# Reading a nanobody interface with acyl carrier protein

The surface this nanobody covers is a mostly helical patch on an acyl carrier protein from Hymenobacteraceae. Exposed leucine and valine side chains lie among aspartates and glutamates, with lysine and arginine nearby.

The target sequence is: MISSTTSAPKSIAQQVVRIISKRKAIKPARLRAGSSLSRELGFDTLDVVDIILELERSFHITIPDEVPLSTVGDFVNYVSSHTPELEHNRAA

The starting nanobody is: QLQLVESGGGLVQAGGSLRLSCTASGSIVVAGWFRQGPGKEREFVAVIAWGGDRTYYVDSVKGRFTISRDNAKNTLYLQMNSLKSEDTAVYYCAAKSRDEPTATYWGKGTRVTVSS

Here is the predicted structure of the unmutated complex.
């Protein structure tokens, strides 16, 4: 009731972090905007593509291969800028 | 555990073509090819989603190599055209399983030698 009006649905940033957390078994607290995928989080190329495909499916967007995706924040920024507000609640 | 078996490597002349295959023993969500040339680190070559049409390539093979899949045979392919001596390498199949999404599984590799 009250929390539903002040407790907005999970933000796109929260949804992206949850997806990454589930796919790599990394606690959400360790997925900060500046966290480097390869250097800090140990992602290989298959990990990155797996996350890209999951985000595309969850948010119904396309992430072109020329988009620089080095950090968690890069994913969040791209998804946020290319996802309509109505879609952010559909991320599983 | 997911097992990956590559085949199709061999000796081919520069300018020629070769097709690599990789058969998997279980469910795949994403798979790809990597290669390791003499004295070099293993490098990414191509990746394909096991659903949809998404593919990614390293710049040096774009327009020459095509990655594809046959879901009925649970098999990954790499069509290599216009081969160059610098494509000489051991080619590895790699994949992520739906059942263990945090792990990457690797094949033993298949050797490709491109002669002048």
């Amino acid at each position: 009731m009250i929390s539903s009006t002040t407790s907005a649905p999970k933000s796109i940033a929260q949804q992206v972090v949850r997806i990454i957390s589930k796919r790599k078994a990394i606690k959400p607290a360790r997925l900060r905007a500046g966290s480097s995928l390869s250097r800090e989080l140990g992602f290989d190329t298959l990990d990155v593509v797996d996350i890209i495909l999951e985000l595309e499916r969850s948010f119904h967007i396309t992430i072109p291969d020329e988009v620089p995706l080095s950090t968690v924040g890069d994913f969040v920024n791209y998804v946020s800028s290319h996802t309509p507000e109505l879609e952010h609640n559909r991320a599983a | 555990q997911l097992q990956l078996v590559e085949s199709g490597g061999g000796l081919v002349q520069a300018g020629g073509s070769l097709r690599l295959s990789c058969t998997a023993s279980g469910s795949i969500v994403v798979a790809g090819w990597f290669r390791q040339g003499p004295g070099k680190e293993r490098e990414f070559v191509a990746v394909i989603a096991w659903g949809g049409d998404r593919t990614y390539y390293v710049d040096s093979v774009k327009g020459r190599f095509t990655i594809s899949r046959d879901n009925a045979k649970n098999t990954l392919y790499l069509q290599m055209n216009s081969l160059k001596s610098e494509d000489t390498a051991v080619y590895y199949c790699a994949a992520k399983s739906r059942d263990e999404p945090t792990a990457t599984y690797w094949g033993k590799g298949t050797r490709v030698t491109v002669s002048s």

Residues are numbered sequentially along each chain, not by an antibody scheme. Every structure and binding outcome here is computed, and none has been tested in the laboratory. Each round makes one or more swaps in the parent, meaning the best binder so far, and is judged against it.

At the start, the binder's Phe34, Phe44, Val47 and Ala49 cover the target's Thr45, Leu46, Val49 and Leu53. Around them, binder Arg54, Lys62 and Lys96 pair with target Glu56, Asp65 and Asp47, respectively.

1. How would Y56K, just past CDR2, change the interaction with the target? It likely wouldn't change the predicted binding. The binder's tyrosine rests against target Val49 and Asp65, whereas lysine lies on target Ile52, forms a salt bridge with Glu56 and hydrogen-bonds to the Ile63 backbone. The new polar contacts seem to repay the lost ring packing and no more, so the parent stays.

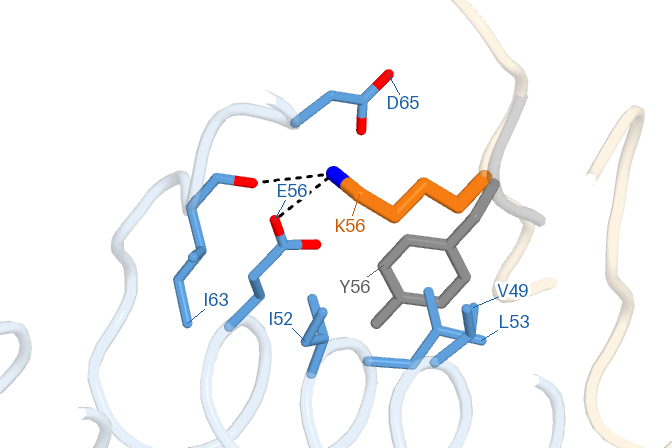
Y56K with the old binder laid onto the new pose, showing the old side chain in gray, the new in orange, and target residues including Val49, Glu56 and Asp65 in blue. Throughout, dashed lines are the polar contacts of just the one model drawn; a bond that most other predictions lack is treated as absent in the text.

2. Does combining V47Y, beside CDR2, with A94M, at the base of CDR3, affect binding? It seems to: predicted binding weakens sharply. The parent's Val47 sits against target Leu46 and Val49, and its Ala94 grazes Leu46. The variant cannot be placed reliably on the target. Crowding by the larger side chains is plausible, but neither swap can be blamed alone, and both are dropped.

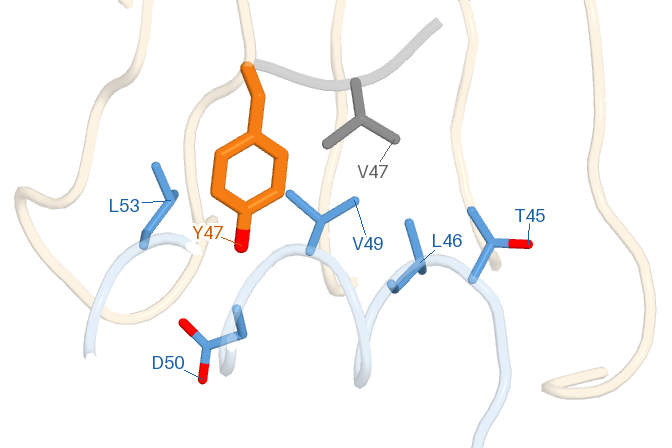
V47Y with target Thr45, Leu46, Val49, Asp50 and Leu53.

3. What do V29I in CDR1 and T104R in CDR3 together do to recognition of the target? Predicted recognition improves. The binder's Thr104 hydrogen-bonds to target Asp44, while arginine forms salt bridges with Asp44 and Asp47 and leans on Leu46. Binder position 29 makes only glancing contact before and after, and binder Lys96 gains a salt bridge with target Asp50. A long, positive side chain looks well suited to acids flanking a leucine, though this round cannot divide the credit. Both swaps enter the parent.

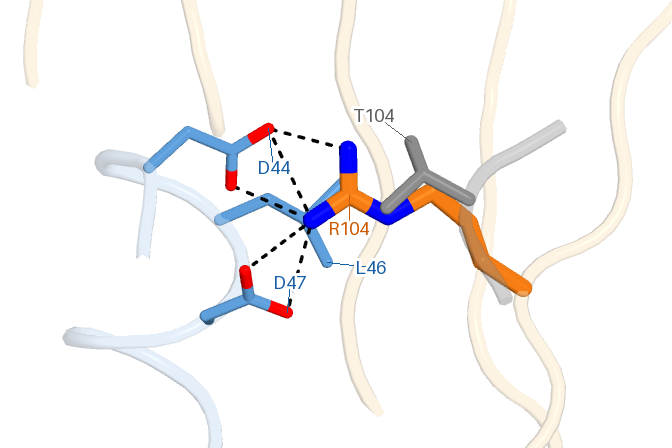
T104R with target Asp44, Leu46 and Asp47.

4. Does R54I in CDR2, with R98Q in CDR3, help, hurt or make no difference? It is predicted to hurt. The parent's Arg54 pairs with target Glu56 and Asp65 and hydrogen-bonds to the Ile63 backbone; isoleucine offers only packing against Val49. Binder Gln98 removes a positive charge near target Arg57 but finds no lasting contact. The lost polar bonds probably outweigh any relief from repulsion, and neither swap is kept.

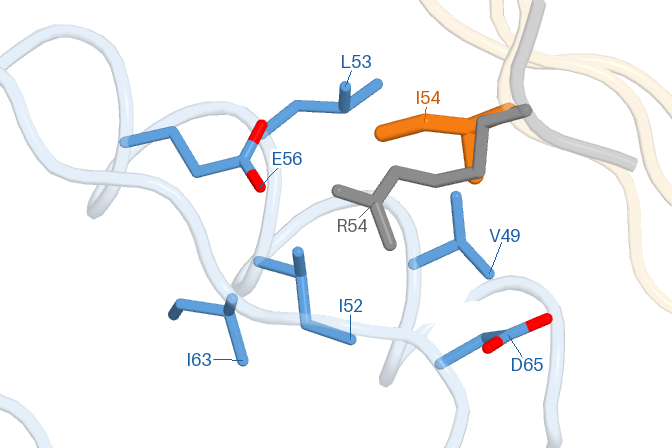
R54I with target residues including Val49, Glu56, Ile63 and Asp65.

5. What verdict would you give S97N in CDR3? Favourable; modelled binding goes up. The binder's serine has no consistent partner, but with asparagine there, a backbone hydrogen bond forms with target Arg23. Binder Tyr56 also gains packing on target Thr45. Because the new bond involves backbone, asparagine may act by favouring a useful loop shape. Asn97 is carried forward.

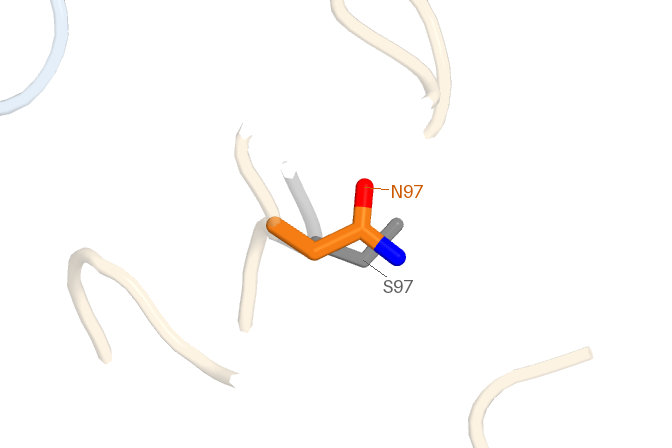
A close-up of S97N in the binder.

6. Is the G32Y variant, altered just after CDR1, expected to keep, gain or lose binding? It is expected to lose a great deal. The binder's glycine only brushes target Leu46, while tyrosine packs against Leu46 and Asp50 and hydrogen-bonds to the latter. However, the binder shifts, and its Val30 loses target Leu46, Val49 and Asp50. The ring apparently makes its own contacts at a neighbour's expense, so Gly32 stays.

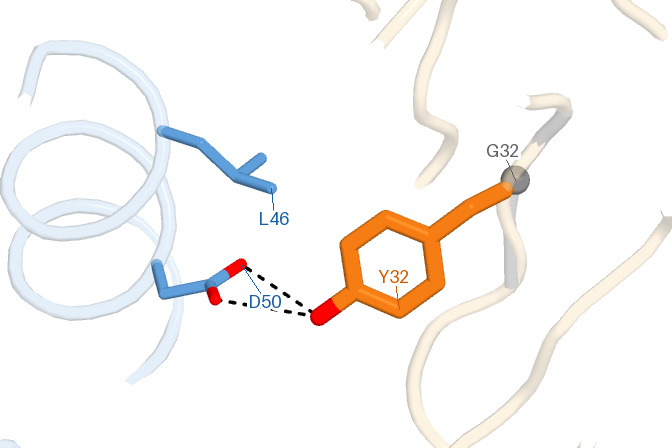
G32Y with target Leu46 and Asp50, the old binder laid onto the new pose.

7. How would Y56T change the interaction? It would weaken it, according to the prediction. In this parent, Tyr56 covers target Thr45, Val49 and Asp65 and hydrogen-bonds to Asp65. Threonine keeps only the Thr45 contact. Since lysine is tolerated in round 1, this position seems to need reach more than an aromatic ring as such. The parent keeps tyrosine.

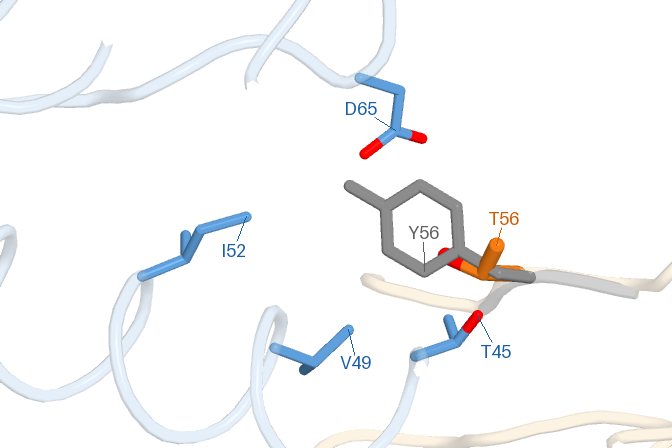
Y56T with target Thr45, Val49, Ile52 and Asp65.

8. Does A49M, at the start of CDR2, affect how the binder holds the target? It seems to: computed binding falls steeply. The binder's alanine touches target Leu53, and methionine extends to Val49 and Ile52 as well. Yet binder Tyr56 leaves target Thr45, and binder Lys96 loses its hydrogen bond to the target's Arg23 backbone. Even well-matched hydrophobic chemistry may disturb the fit when space is short. Ala49 remains.

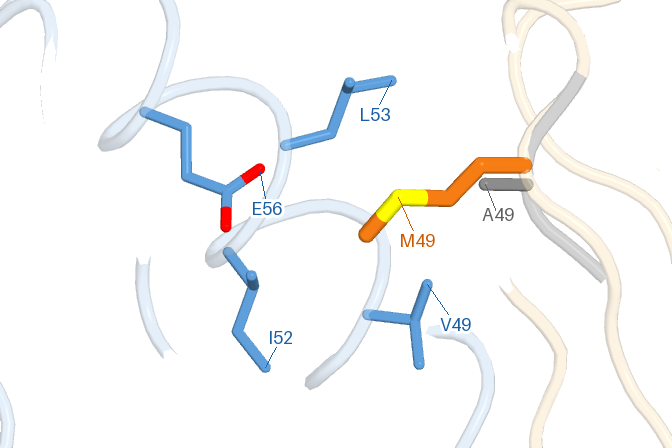
A49M with target Val49, Ile52, Leu53 and Glu56.

9. What is the effect of R54Q on how well the binder recognises the target? Predicted recognition suffers badly. Glutamine merely skims target Leu53 and Glu56, giving up arginine's salt bridges to Glu56 and Asp65 and its bond to the Ile63 backbone. Binder Tyr56 also loses its hydrogen bond to target Asp65. Polarity without arginine's charge and length appears insufficient here, and the swap is dropped.

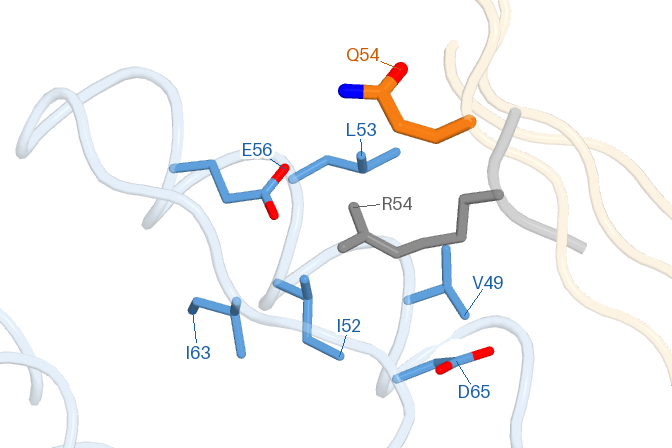
R54Q with target residues including Leu53, Glu56, Ile63 and Asp65.

10. How would you rate R104T: helpful, harmful or neutral? Very harmful to modelled binding. Threonine hydrogen-bonds to target Asp44 but replaces neither the salt bridges with Asp44 and Asp47 nor the packing on Leu46. Binder Lys96 picks up target Asp47, evidently without making up the loss. This reversal isolates one swap from round 3 and supports a major role for Arg104, which stays.

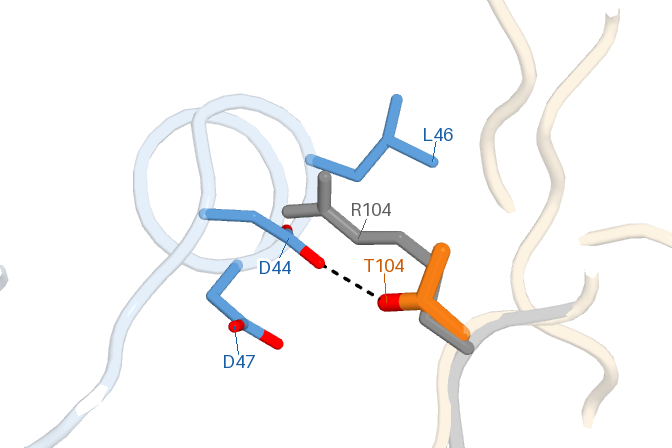
R104T with target Asp44, Leu46 and Asp47, the old binder laid onto the new pose.

11. What verdict does T102Y in CDR3 earn? Neutral; predicted binding is about flat. Threonine and tyrosine each rest on target Ala25, and the larger ring finds no further partner. There seems to be room for bulk here but no reward for it, so the parent is unchanged.

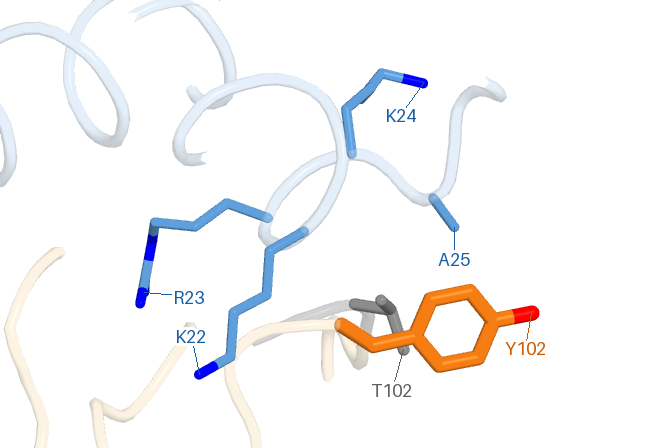
T102Y with target Lys22, Arg23, Lys24 and Ala25.

12. Should the A94Y variant keep, gain or lose binding? It is predicted to lose heavily. Tyrosine packs against target Leu46, which alanine hardly reaches, but binder Val30 comes away from target Leu46, Val49 and Asp50. As in round 6, a ring beside this leucine seems to displace existing packing. Ala94 is retained.

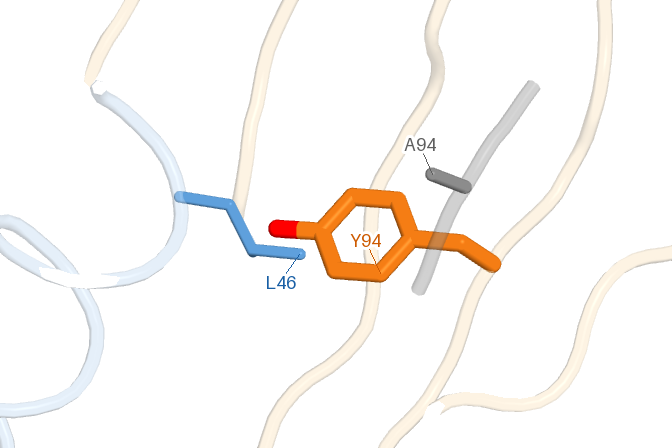
A94Y with target Leu46.

13. How would T102S change the interaction with the target? It is predicted to strengthen it. The binder's threonine lies against target Ala25, whereas serine, a methyl group smaller, only brushes Lys22, Arg23 and Ala25. The contacts do not explain the gain, and simple crowding is doubtful because tyrosine is tolerated. Ser102 joins the parent.

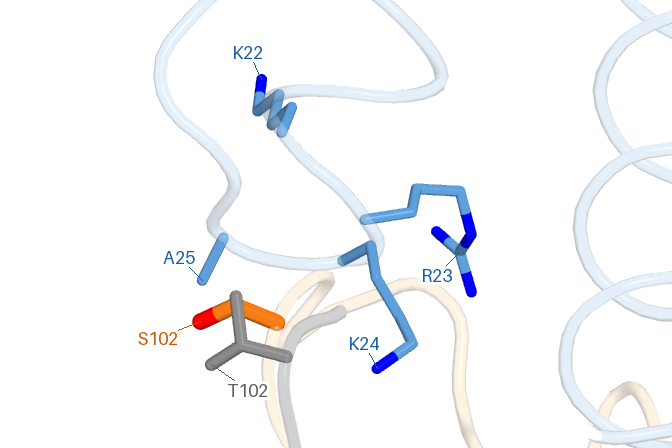
T102S with target Lys22, Arg23, Lys24 and Ala25.

14. Does A49W affect binding? It seems to: modelled binding becomes much weaker. Tryptophan adds target Val49 to alanine's contact with Leu53. Meanwhile, binder Asn97 loses its backbone bond with target Arg23, and binder Arg98 loses a salt bridge with target Glu54. As with methionine, bulk here appears to unsettle CDR3 contacts elsewhere, and the parent keeps alanine.

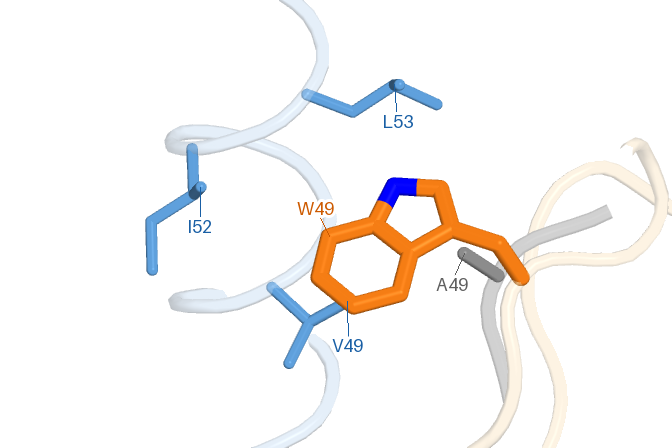
A49W with target Val49, Ile52 and Leu53.

15. How do I29E and R104D together bear on recognition? It suffers greatly in the prediction. Binder Glu29 replaces isoleucine's faint contacts with a salt bridge to target Arg57, but sits near the negative Asp50. Binder Asp104 faces target Asp44 and Asp47 with like charge, where arginine pairs with them. Repulsion is a likely cause, although each swap's share is unknown. Neither is kept.

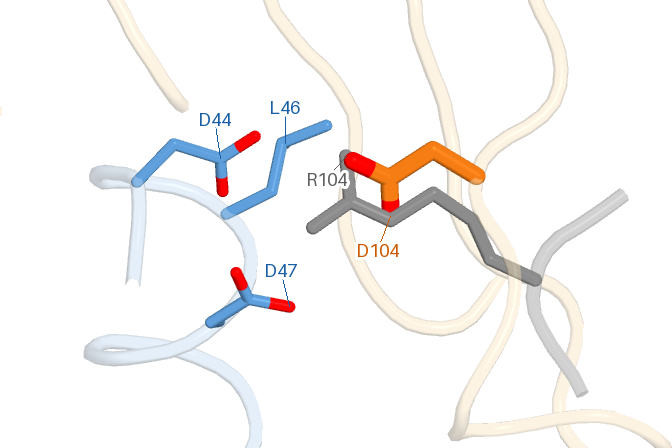
R104D with target Asp44, Leu46 and Asp47.

16. Is V47T, with P101A in CDR3, helpful, harmful or neutral? Roughly neutral for computed binding. Binder Thr47, similar in shape to valine, keeps target Leu46 and adds Thr45. Binder Ala101 just grazes target Lys22, where proline packs on Lys22 and Arg23. In return, binder Asp99 gains a backbone bond with target Arg23, and binder Glu100 pairs with target Arg18. Gains and losses may cancel, and the parent stands.

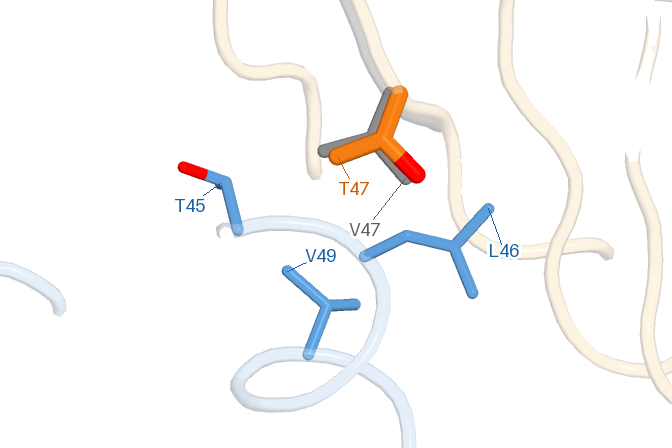
V47T with target Thr45, Leu46 and Val49.

17. What verdict would you give G32D with R98L? Strongly unfavourable; predicted binding drops, and no dependable arrangement of the complex emerges. In the parent, Gly32 lies by target Leu46, and Arg98 pairs with target Glu54 while resting against Arg57. Aspartate may bring unwelcome size and charge, and leucine cannot form a salt bridge, but the effects cannot be separated. Both swaps are discarded.

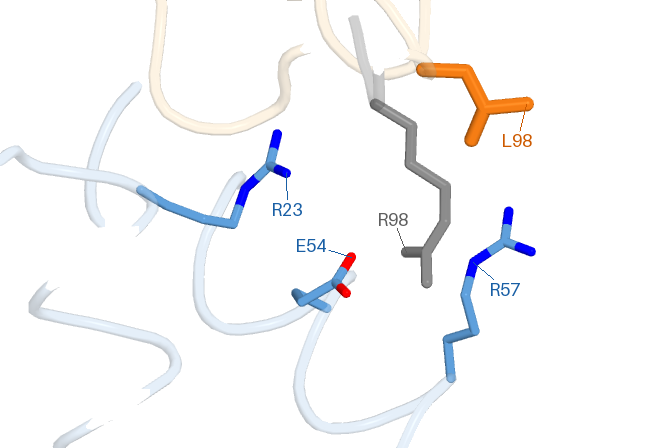
R98L with target Arg23, Glu54 and Arg57, the variant laid onto the parent's pose.

18. Is a variant carrying N97S and R104T expected to keep, gain or lose binding? A large loss is expected. Binder Ser97 lacks asparagine's backbone bond with target Arg23, and Thr104 reduces arginine's hold on target Asp44, Leu46 and Asp47 to a hydrogen bond with Asp44. This agrees with rounds 5 and 10, though R104T is already very costly alone. The parent keeps Asn97 and Arg104.

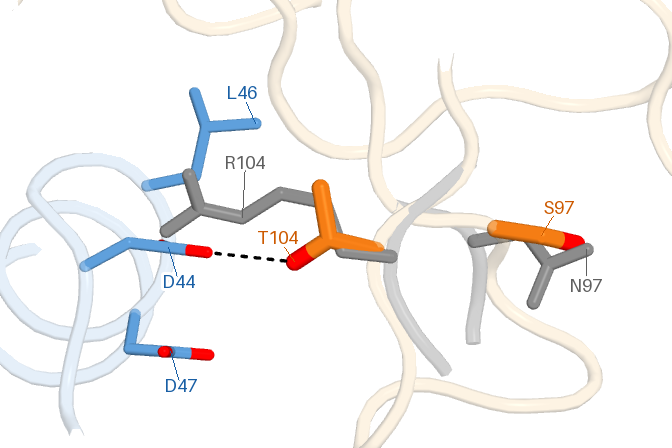
R104T and N97S with target Asp44, Leu46 and Asp47, the old binder laid onto the new pose.

19. How would R54E change the interaction? It is predicted to weaken it severely. Glutamate makes only slight contact with target Leu53, and arginine's bonds to target Glu56, Asp65 and the Ile63 backbone disappear. An acid is presumably a poor partner for this acidic site, and the neutral glutamine's result suggests that losing arginine is damaging in itself. Arg54 stays.

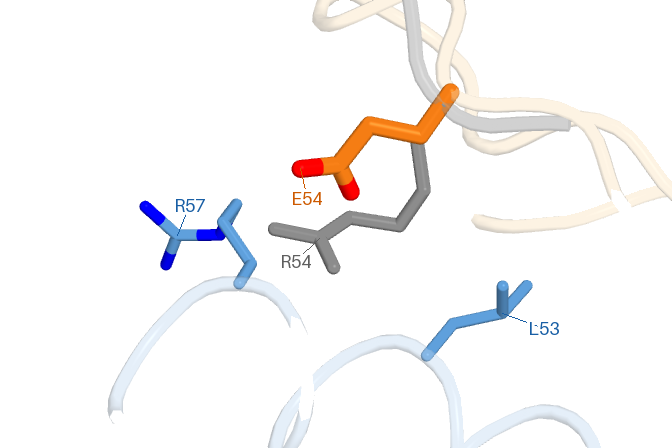
R54E with target Leu53 and Arg57.

The best design overall is the parent made in round 13. It carries V29I, S97N, T102S and T104R, has a confidently modelled interface, and is predicted to bind far better than the start.

Its sequence is: QLQLVESGGGLVQAGGSLRLSCTASGSIIVAGWFRQGPGKEREFVAVIAWGGDRTYYVDSVKGRFTISRDNAKNTLYLQMNSLKSEDTAVYYCAAKNRDEPSARYWGKGTRVTVSS

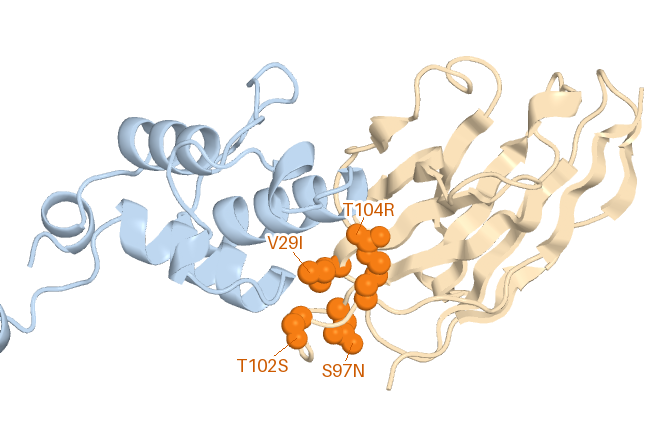
The whole final complex, with the target in pale blue, the binder in pale orange, and the side chains that differ from the start as orange spheres.

What does this target want from a binder? The predictions favour long, positive side chains at its acidic sites: binder Arg54 for target Glu56 and Asp65, and binder Arg104 for target Asp44 and Asp47. Binder Lys96 and Arg98 also pair with target Asp50 and Glu54, though neither is tested alone.

Over the target's Leu46, Val49 and Leu53, the predictions favour a close fit made by binder Val30, Phe34, a valine-sized residue at 47 and the small Gly32, Ala49 and Ala94. Binder position 56 seems to need reach, which tyrosine supplies. Near target Arg23, asparagine is preferred at binder position 97 and serine at 102, the latter for no clear structural reason.

The changes to avoid, on these predictions, are loss or reversal of the positive charge at binder positions 54 and 104, and added bulk at 32, 49 or 94. At those small positions, a larger side chain can gain contacts of its own while the modelled interface as a whole gets worse.